Tuning a minibinder against a DUF4393 domain-containing protein

The target, a DUF4393 domain-containing protein or possibly one domain of it: MDLNLTLNLPEPVNKVLNPVASAAGETLANIWNGCFTYVNTWSKKQVIKHEHSLLEYKRSIEEKFASIPENHRVEPRLSIVGPAIEASKYYIEEETIREMFSKLITTDMDDRKRNLVHHSFVEILKQMNPTDAKILAEFDNPTTLLRCLITRKSSPNLSLSITDIYLSETFKEYDQSHCISIANLDRLGLISIPTRNLSGVIIDSKEPDAIARFKATKFYSLMVSDCNNPLTDYSDYEIITYKGYLTELAFSFKKICL

The starting binder, 84 residues long: SIRPFTDDDKEDLEELKALLREIEDEDDPEVVRVRNELRKFITDLEDKIEEGGRIVNERPGEDDDNVLRRVVQMIRDFIRRFRQ

In silico complex, binder last:
């Protein structure tokens, strides 16, 4: 008995992955269909909200799989592609992360590239947001980061430290969320900041272009104003530059997922 | 604290290079991780000593003259524990 017909439910969203004529494509479709059976329980409101994004995701996977030459298509590894499709359920509306899942899934089915796919990549994707992904995508090897030390009148021997400031042509203004993204990319093992990892020693490079970019921010202007204001607790500042590097894991991760 | 590099820092750099050579051929995954980080640190240190950069000590109350020696000792301790 078809419960949808019996219960007079809305027309089901077409969530079935269209199999490419191959055993590998059929296996992928079976994993997809198993993971996405929950969409059969969507309310009409949920269908309206999510259907387009689901269809775009499905199309993205189908197109990427179809672009693999037939003689290079291999069966997806269940230990990677199963968890990847299952985890992606929570990112349907997050196009940046969703596309990274599409690339991971289909790359595991390409024998020319699957040796670069690490089992950890699903867990990395689950712990990233779009800002993390955008910063990683443009991250040069090396990239210059900034630290700002602000001297307080009330505690002149203990500076307030703002660390891992990331600025680029894309990210022209100070934002604490970018600092958090750098810290998260480091924690995930995608970048390395050796000077921070070795006994709390920073090698200040005094990189002039990075300093100029920081001095052009609204944050810098406000900080200088506060330091020059005798009524505030701030009296002085220092700008320090240092390097972040892509790790070997990051080179593979960027190639596969970005 | 923040200071320019000194001749003692150049000596510590050479010692870090010697320690890097001691572990260059190791295959243990933890040693490989430490080696890769040390190599990047040494490369950046060489570049900035030549270019006239500064060294920053983030540990309050620590002697600024011993900053790189702390890194040297940390790596020596790591190598000693690994080869125990």
């Amino acid at each position: 008995m078809d419960l949808n017909l019996t219960l007079n439910l809305p027309e089901p969203v077409n969530k079935v992955l269209n199999p490419v004529a191959s055993a590998a494509g059929e296996t992928l479709a079976n994993i997809w269909n198993g993971c996405f059976t929950y969409v059969n329980t969507w309310s009409k409101k949920q269908v309206i909200k999510h259907e387009h994004s689901l269809l775009e995701y499905k199309r993205s996977i189908e197109e990427k799989f179809a672009s693999i030459p037939e003689n290079h298509r291999v069966e997806p590894r269940l230990s990677i592609v199963g968890p990847a499709i299952e985890a992606s359920k929570y990112y349907i509306e997050e196009e940046t992360i969703r596309e990274m899942f599409s690339k991971l899934i289909t790359t595991d089915m390409d024998d020319r590239k699957r040796n670069l796919v690490h089992h950890s990549f699903v867990e990395i994707l689950k712990q990233m947001n779009p800002t993390d992904a955008k910063i990683l995508a443009e991250f040069d090897n090396p990239t210059t980061l900034l630290r700002c030390l602000i001297t307080r009148k009330s505690s002149p021997n203990l500076s307030l430290s703002i660390t891992d400031i990331y600025l680029s042509e894309t990210f022209k203004e100070y934002d604490q969320s970018h600092c958090i993204s750098i810290a998260n990319l480091d924690r995930l093992g995608l970048i390395s900041i050796p000077t921070r990892n070795l006994s709390g020693v920073i090698i200040d490079s005094k990189e002039p272009d990075a300093i100029a970019r920081f001095k052009a921010t609204k944050f810098y202007s406000l900080m200088v104003s506060d330091c020059n204001n005798p009524l505030t607790d701030y009296s002085d500042y220092e700008i320090i530059t240092y390097k972040g590097y892509l790790t070997e894991l990051a080179f593979s991760f960027k190639k596969i997922c970005l | 604290s923040i200071r320019p590099f000194t001749d003692d820092d150049k000596e510590d750099l050479e010692e870090l290079k010697a320690l890097l050579r001691e572990i260059e051929d190791e295959d243990d995954p933890e040693v490989v991780r430490v080696r890769n980080e040390l190599r990047k640190f040494i490369t950046d240190l060489e570049d900035k000593i030549e270019e006239g950069g500064r060294i920053v000590n983030e540990r309050p109350g620590e002697d600024d003259d011993n900053v790189l020696r702390r890194v040297v000792q940390m790596i020596r301790d790591f190598i000693r524990r690994f080869r125990q």

The site centres on a target strand running from Val201 to Asp204 and the stretch before it, which includes Pro194, Asn197, Leu198 and Gly200. Target Arg147, Glu238, Lys243 and Tyr245 lie around it. The binder pairs its second strand with the target strand, lays its second helix alongside, and touches Ser199 and its neighbours with its third helix.

All structures and effects here are computed rather than measured, and come from comparing predicted interfaces. Each variant is built on the best design so far, called the reference, and judged against it.

1. The binder with L38F is predicted to outbind the reference, here the starting design, by a wide margin. Leu38, in the binder's second helix, has no steady contact with the target, whereas Phe38 packs against target Thr195 and Leu198. The larger ring probably reaches a partly nonpolar surface that leucine cannot. Nearby, binder Glu37 gains contact with target Pro194 and a hydrogen bond to the Thr195 backbone, while binder Phe41 lets go of Leu198. This variant becomes the reference.

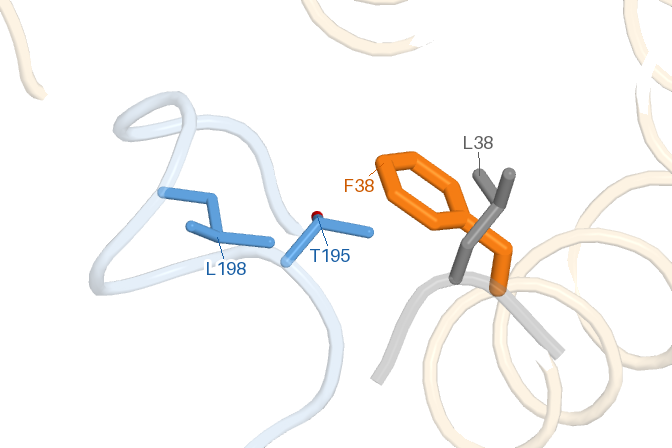
L38F beside target Thr195 and Leu198, with the old side chain in gray, the new one in orange and target residues in blue. Dashes in these pictures mark polar contacts in a single prediction; the text counts only contacts that most of the models share.

2. The thing to know about K40H is that it leaves the predicted interaction about where it was. Lys40, in the binder's second helix, rests against target Pro194 and Tyr245, and His40 keeps only the tyrosine. The lysine forms no salt bridge here, which may be why its charge can go at little cost. The reference stays.

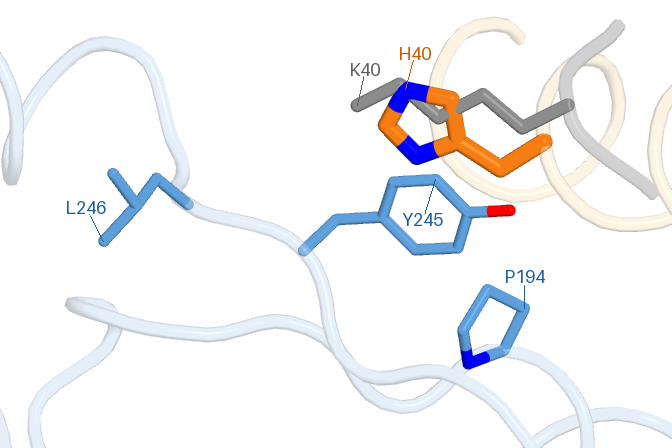
K40H with target Pro194, Tyr245 and Leu246.

3. For L45F+K48A+I55L, the predicted verdict is an equivalent binder. Phe45 takes over leucine's contact with target Ile203, and Leu55 takes over isoleucine's contact with target Val201, so both positions remain hydrophobic. Ala48 only grazes target Ile203 and Asp204, giving up the lysine's packing and its hydrogen bond to the Ser205 backbone. A neutral total can hide offsetting effects, so this says little about each replacement alone. None is carried forward.

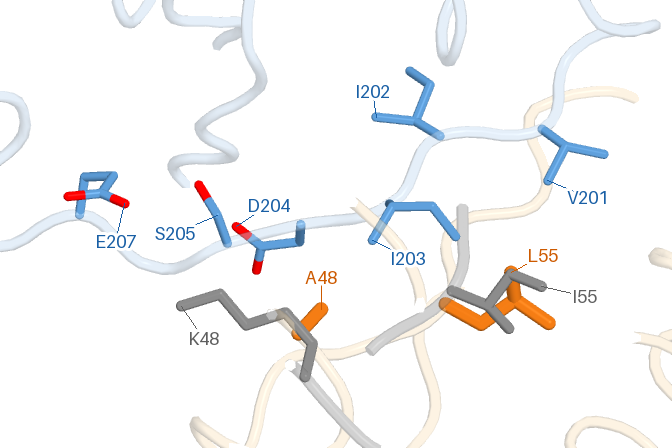
K48A and I55L along target Val201 to Ser205.

4. The binder with K40H+E58D+V67P is expected to bind better than the reference. His40 touches target Pro194 and Tyr245, as the lysine did. In the binder loop after the second strand, Asp58 keeps glutamate's salt bridge to target Arg147 and its backbone hydrogen bond to Gly200, while trading contact with Arg196 for Ile202. In the third helix, Pro67 largely gives up valine's contact with target Val201.

Elsewhere, binder Glu37 and Asp44 gain hydrogen bonds to target Asn197 and Tyr245, respectively, and Phe41 returns to Leu198 as Phe38 loses its contacts. K40H alone was neutral, but the gain cannot be assigned to any one replacement. All three enter the reference.

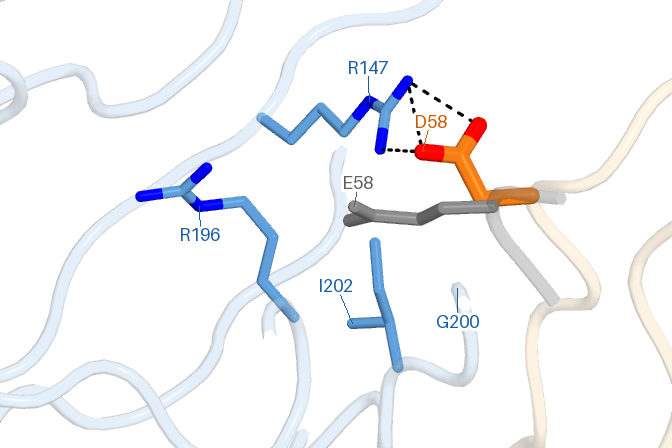
E58D among target Arg147, Arg196, Gly200 and Ile202.

5. What matters about D58R is that it sharply weakens the predicted interaction. Arg58 retains the backbone hydrogen bond to target Gly200 and still touches Ile202. However, the salt bridge to target Arg147 gives way to two positive charges close together, and their repulsion is the likely cause. The reference keeps Asp58.

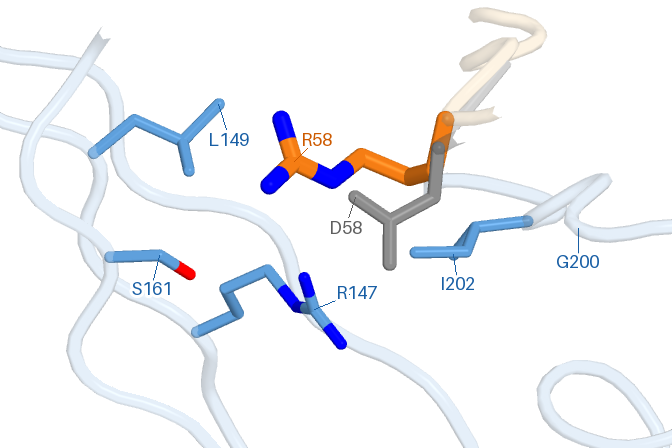
D58R with target Arg147, Leu149, Gly200 and Ile202.

6. For N36F, the prediction is a binder on a par with the reference. Asn36, in the second helix, makes no steady target contact, and Phe36 reaches target Ser192 and Thr247. These small polar residues may offer an aromatic ring little reward, and binder Val71 meanwhile loses contact with target Leu198. A new contact need not mean a better design, and Asn36 stays.

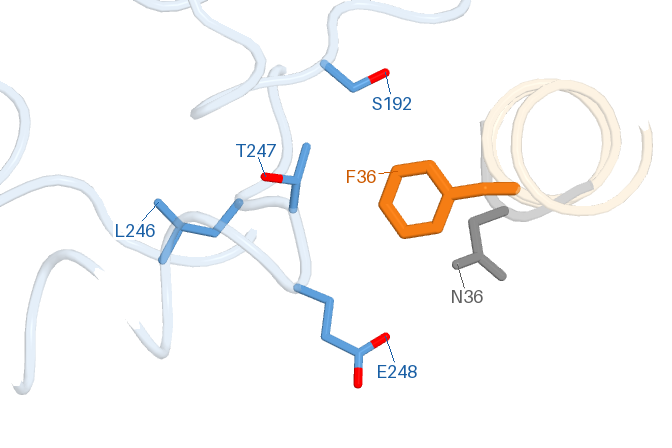
N36F near target Ser192, Leu246 and Thr247.

7. The binder with K48A is predicted to outbind the reference. Lys48, in the second helix, packs against target Ile203 and Ser205, while Ala48 barely reaches Ile203 and Asp204. Binder Phe5, His40 and Phe41 also shed contacts, so the contacts do not explain the gain. One possibility is that a long, flexible, charged side chain costs more to confine here than it returns. The same replacement brought no net gain in variant 3, but it had two companions and a different reference. Ala48 is carried forward.

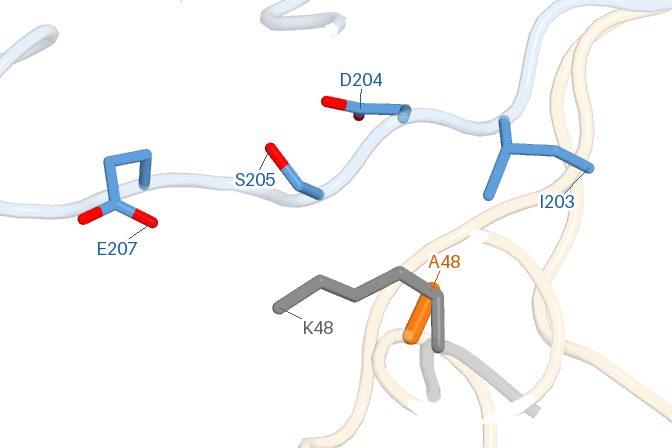
K48A beside target Ile203, Asp204, Ser205 and Glu207.

8. The point about R59K is that the modelled interaction hardly changes. Both side chains are positive, and at this binder loop position both merely brush target Ser199 and Gly200. With no other contacts shifting, there seems little to gain or lose. Arg59 stays.

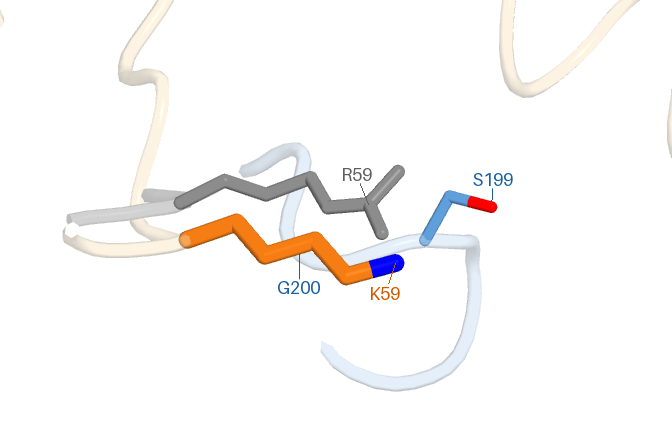
R59K next to target Ser199 and Gly200.

9. The predicted verdict on V34T is an equivalent binder. Neither valine nor the similarly shaped, more polar threonine makes steady target contact from this spot in the second helix. Binder Phe38 and Phe41 pick up contacts with target Leu198 and Thr195, respectively, to no clear benefit. The reference is unchanged.

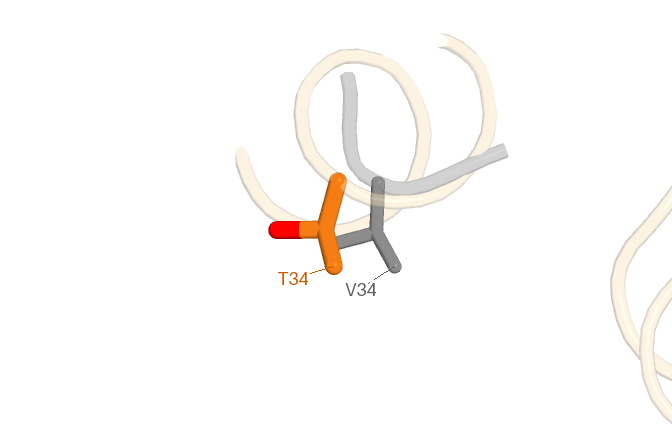
V34T, with no target residue close enough to be drawn.

10. The binder with D44E is expected to match the reference. Glu44, in the second helix, does what the aspartate does, packing against target Lys243 and Tyr245 and hydrogen bonding to the tyrosine. Either length of acidic side chain appears to fit. A few contacts form elsewhere, while binder Arg54 loses its hydrogen bond to the backbone of target Ile239. Asp44 stays.

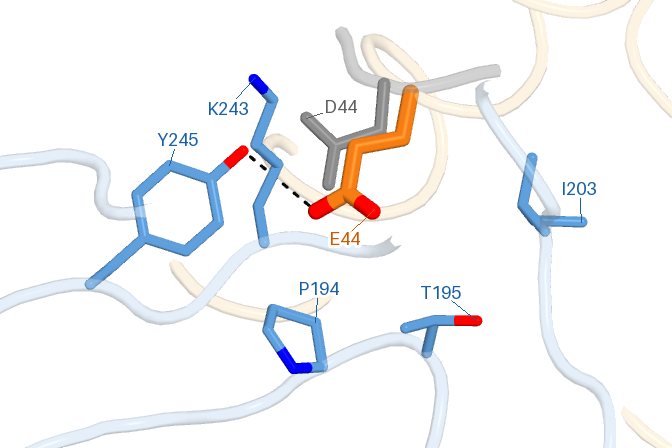
D44E with target Ile203, Lys243 and Tyr245.

11. The thing to know about H40F+A48Y+G52Q is that it greatly weakens predicted binding. Phe40 loses histidine's contact with target Tyr245 and only skims Pro194. Tyr48 restores bulk against target Ile203 and Ser205, and Gln52, like the loop glycine it replaces, scarcely touches target Lys206. Binder Glu37 and Arg54 lose hydrogen bonds, and Asp44 comes away from target Lys243. The larger rings may unsettle the helix's fit, or the loop may need glycine's flexibility, but the three effects cannot be separated. All are dropped.

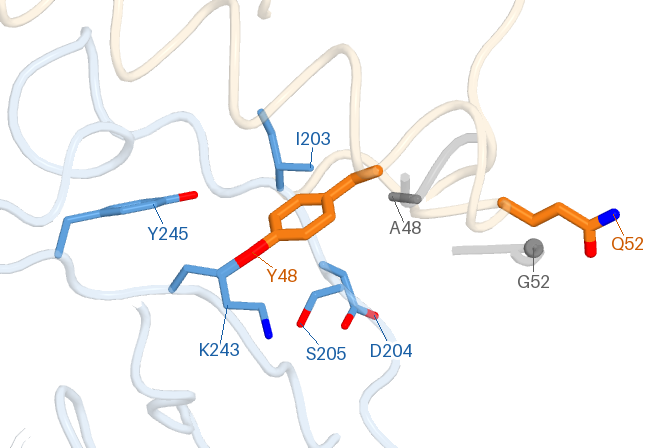
A48Y and G52Q with target Ile203, Asp204, Ser205, Lys243 and Tyr245.

12. For E51D, the computed verdict is a comparable binder. Position 51, at the end of the binder's second helix, has no steady target contact with either acid. The replacement keeps the charge and shortens a side chain outside the interface, which plausibly explains the lack of effect. Glu51 stays.

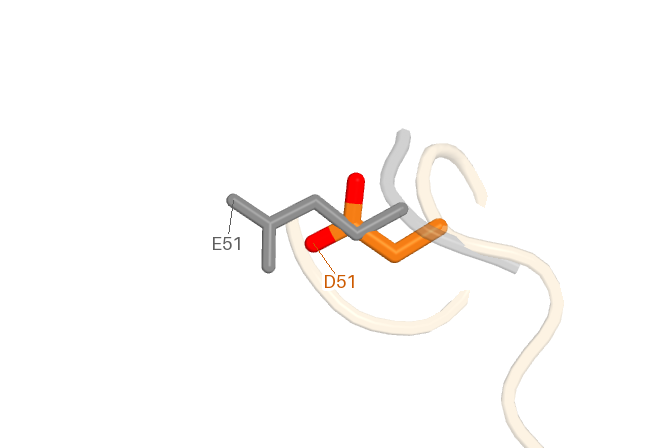
E51D, with no target residue within drawing range.

13. The binder with D58E is predicted to match the reference. Returning to glutamate preserves the salt bridge to target Arg147, the backbone hydrogen bond to Gly200 and the contact with Ile202. Side-chain length seems to matter little here, which suggests that E58D was not the main source of the gain in variant 4. Asp58 is retained.

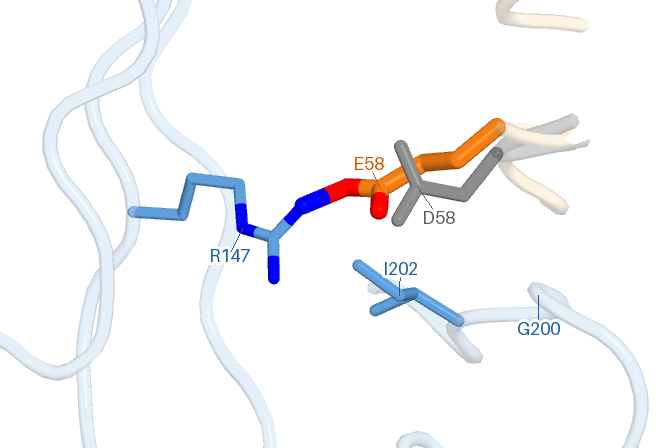
D58E with target Arg147, Gly200 and Ile202.

14. The lesson of D58Q is that it leaves the predicted interaction essentially intact. Neutral Gln58 has no salt bridge to target Arg147, but keeps the backbone hydrogen bond to Gly200 and packs against Gly200 and Ile202. The salt bridge therefore looks dispensable. By inference, the penalty for Arg58 came from adding a long, positive side chain, rather than from removing the acid. The reference stands.

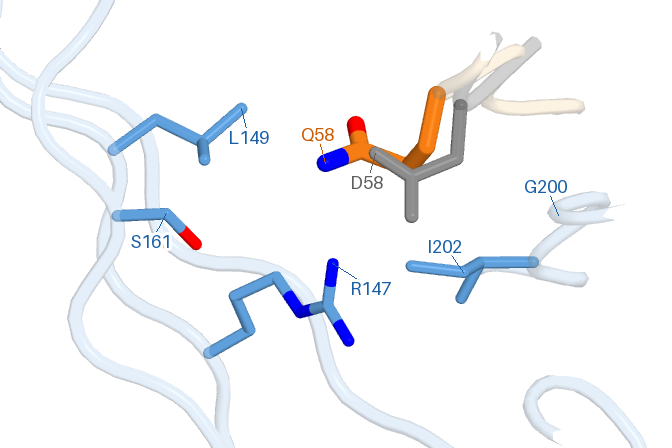
D58Q with target Arg147, Leu149, Gly200 and Ile202.

15. The predicted verdict on L45Y is a severely impaired binder. Leu45, in the second helix, packs against target Ile203, but Tyr45 hardly meets it. Despite some new contacts elsewhere, binder Phe41 leaves target Val201, Glu37 stops packing on Asn197, and Arg54 loses its hydrogen bond to Ile239. Phenylalanine kept the Ile203 contact in variant 3, albeit alongside other replacements, so the trouble may be tyrosine's polar hydroxyl and extra length more than its ring. Leu45 stays.

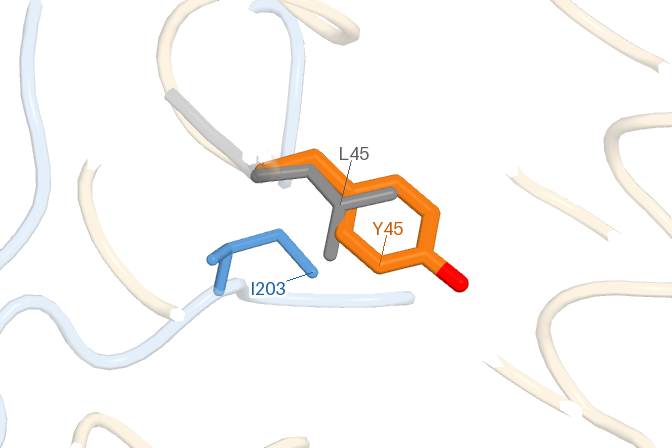
L45Y beside target Ile203.

16. The binder with L68P is expected to underperform the reference. Leu68 only grazes target Val201, and Pro68 has no steady contact, so the direct loss is small. Yet binder Glu37 loses its hydrogen bond to target Asn197, and Phe41 loses Val201. Proline lacks the backbone hydrogen that helices use, and a second one directly after Pro67 may distort the third helix and shift the neighbouring one. The replacement is dropped.

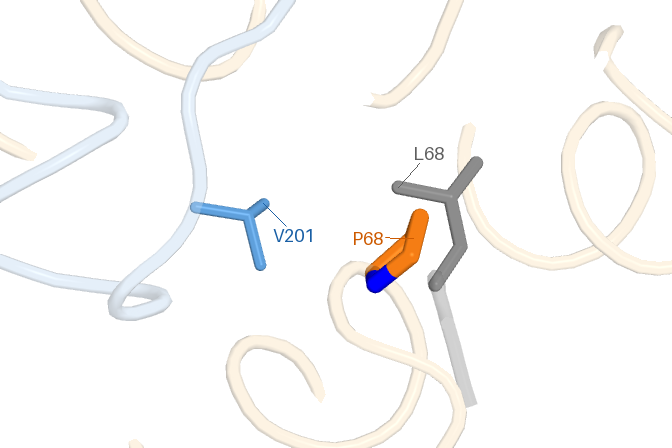
L68P near target Val201.

17. What stands out about I2E+G53D+R54I is that it greatly weakens the predicted interaction. The variant cannot be placed on the target with confidence, so only the old contacts can be described. Binder Ile2 packs against target Glu238, and Gly53 lies just within reach of Asp204 and Lys206. Arg54 forms salt bridges to target Asp204 and Glu238, and hydrogen bonds to the backbones of Asp204 and Ile239. Removing this arginine while adding two acids near an acidic patch plausibly turns attraction into repulsion, though no single replacement can be blamed. The reference stays.

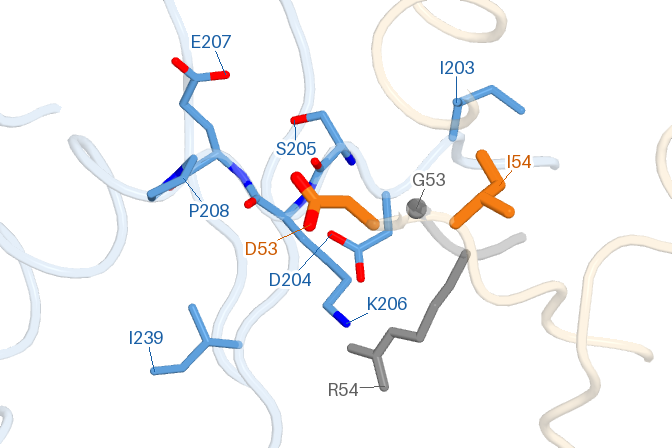
R54I and G53D, laid onto the reference's pose, with target Asp204, Lys206, Glu207 and Ile239.

The best design overall is variant 7, which carries L38F+K40H+K48A+E58D+V67P. It has a confidently modelled interface and is predicted to bind far better than the starting design.

Its sequence: SIRPFTDDDKEDLEELKALLREIEDEDDPEVVRVRNEFRHFITDLEDAIEEGGRIVNDRPGEDDDNPLRRVVQMIRDFIRRFRQ

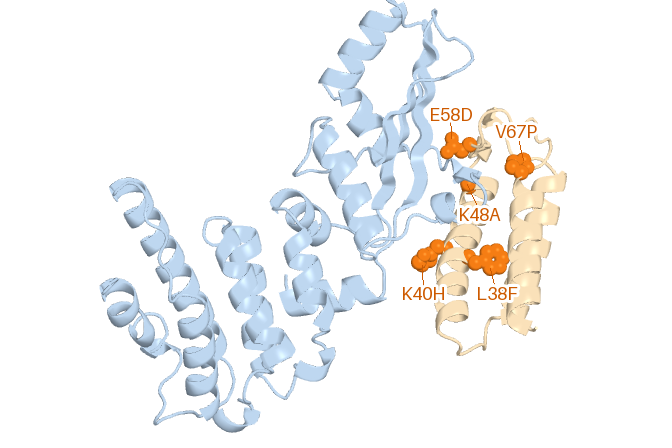
The final complex, with the target in pale blue, the binder in pale orange and side chains that differ from the start as orange spheres.

Against this target, the predictions favor backbone pairing backed by hydrophobic packing. Binder residues 54, 56 and 58 make backbone hydrogen bonds to target Asp204, Ile202 and Gly200, respectively. Nonpolar side chains at binder positions 41, 45, 55, 56, 71 and 74 cover target Leu198 and Val201 to Ile203, though most were never varied. Phenylalanine is favored at 38, where it gave the largest predicted gain despite having no steady target contact in the final model. At 48, alanine is preferred to lysine.

Around this core, the favored design has Arg54 facing target Asp204 and Glu238, Glu37 hydrogen bonding to target Ser192 and Asn197, and an acid of either length at 44 beside target Tyr245. Position 40 accepts lysine or histidine, and 58 accepts aspartate, glutamate or glutamine. The predictions argue against arginine at 58 next to target Arg147, tyrosine at 45 and proline at 68. They also disfavor, as combinations, enlarging residues 40, 48 and 52, and removing Arg54 while adding acids at 2 and 53.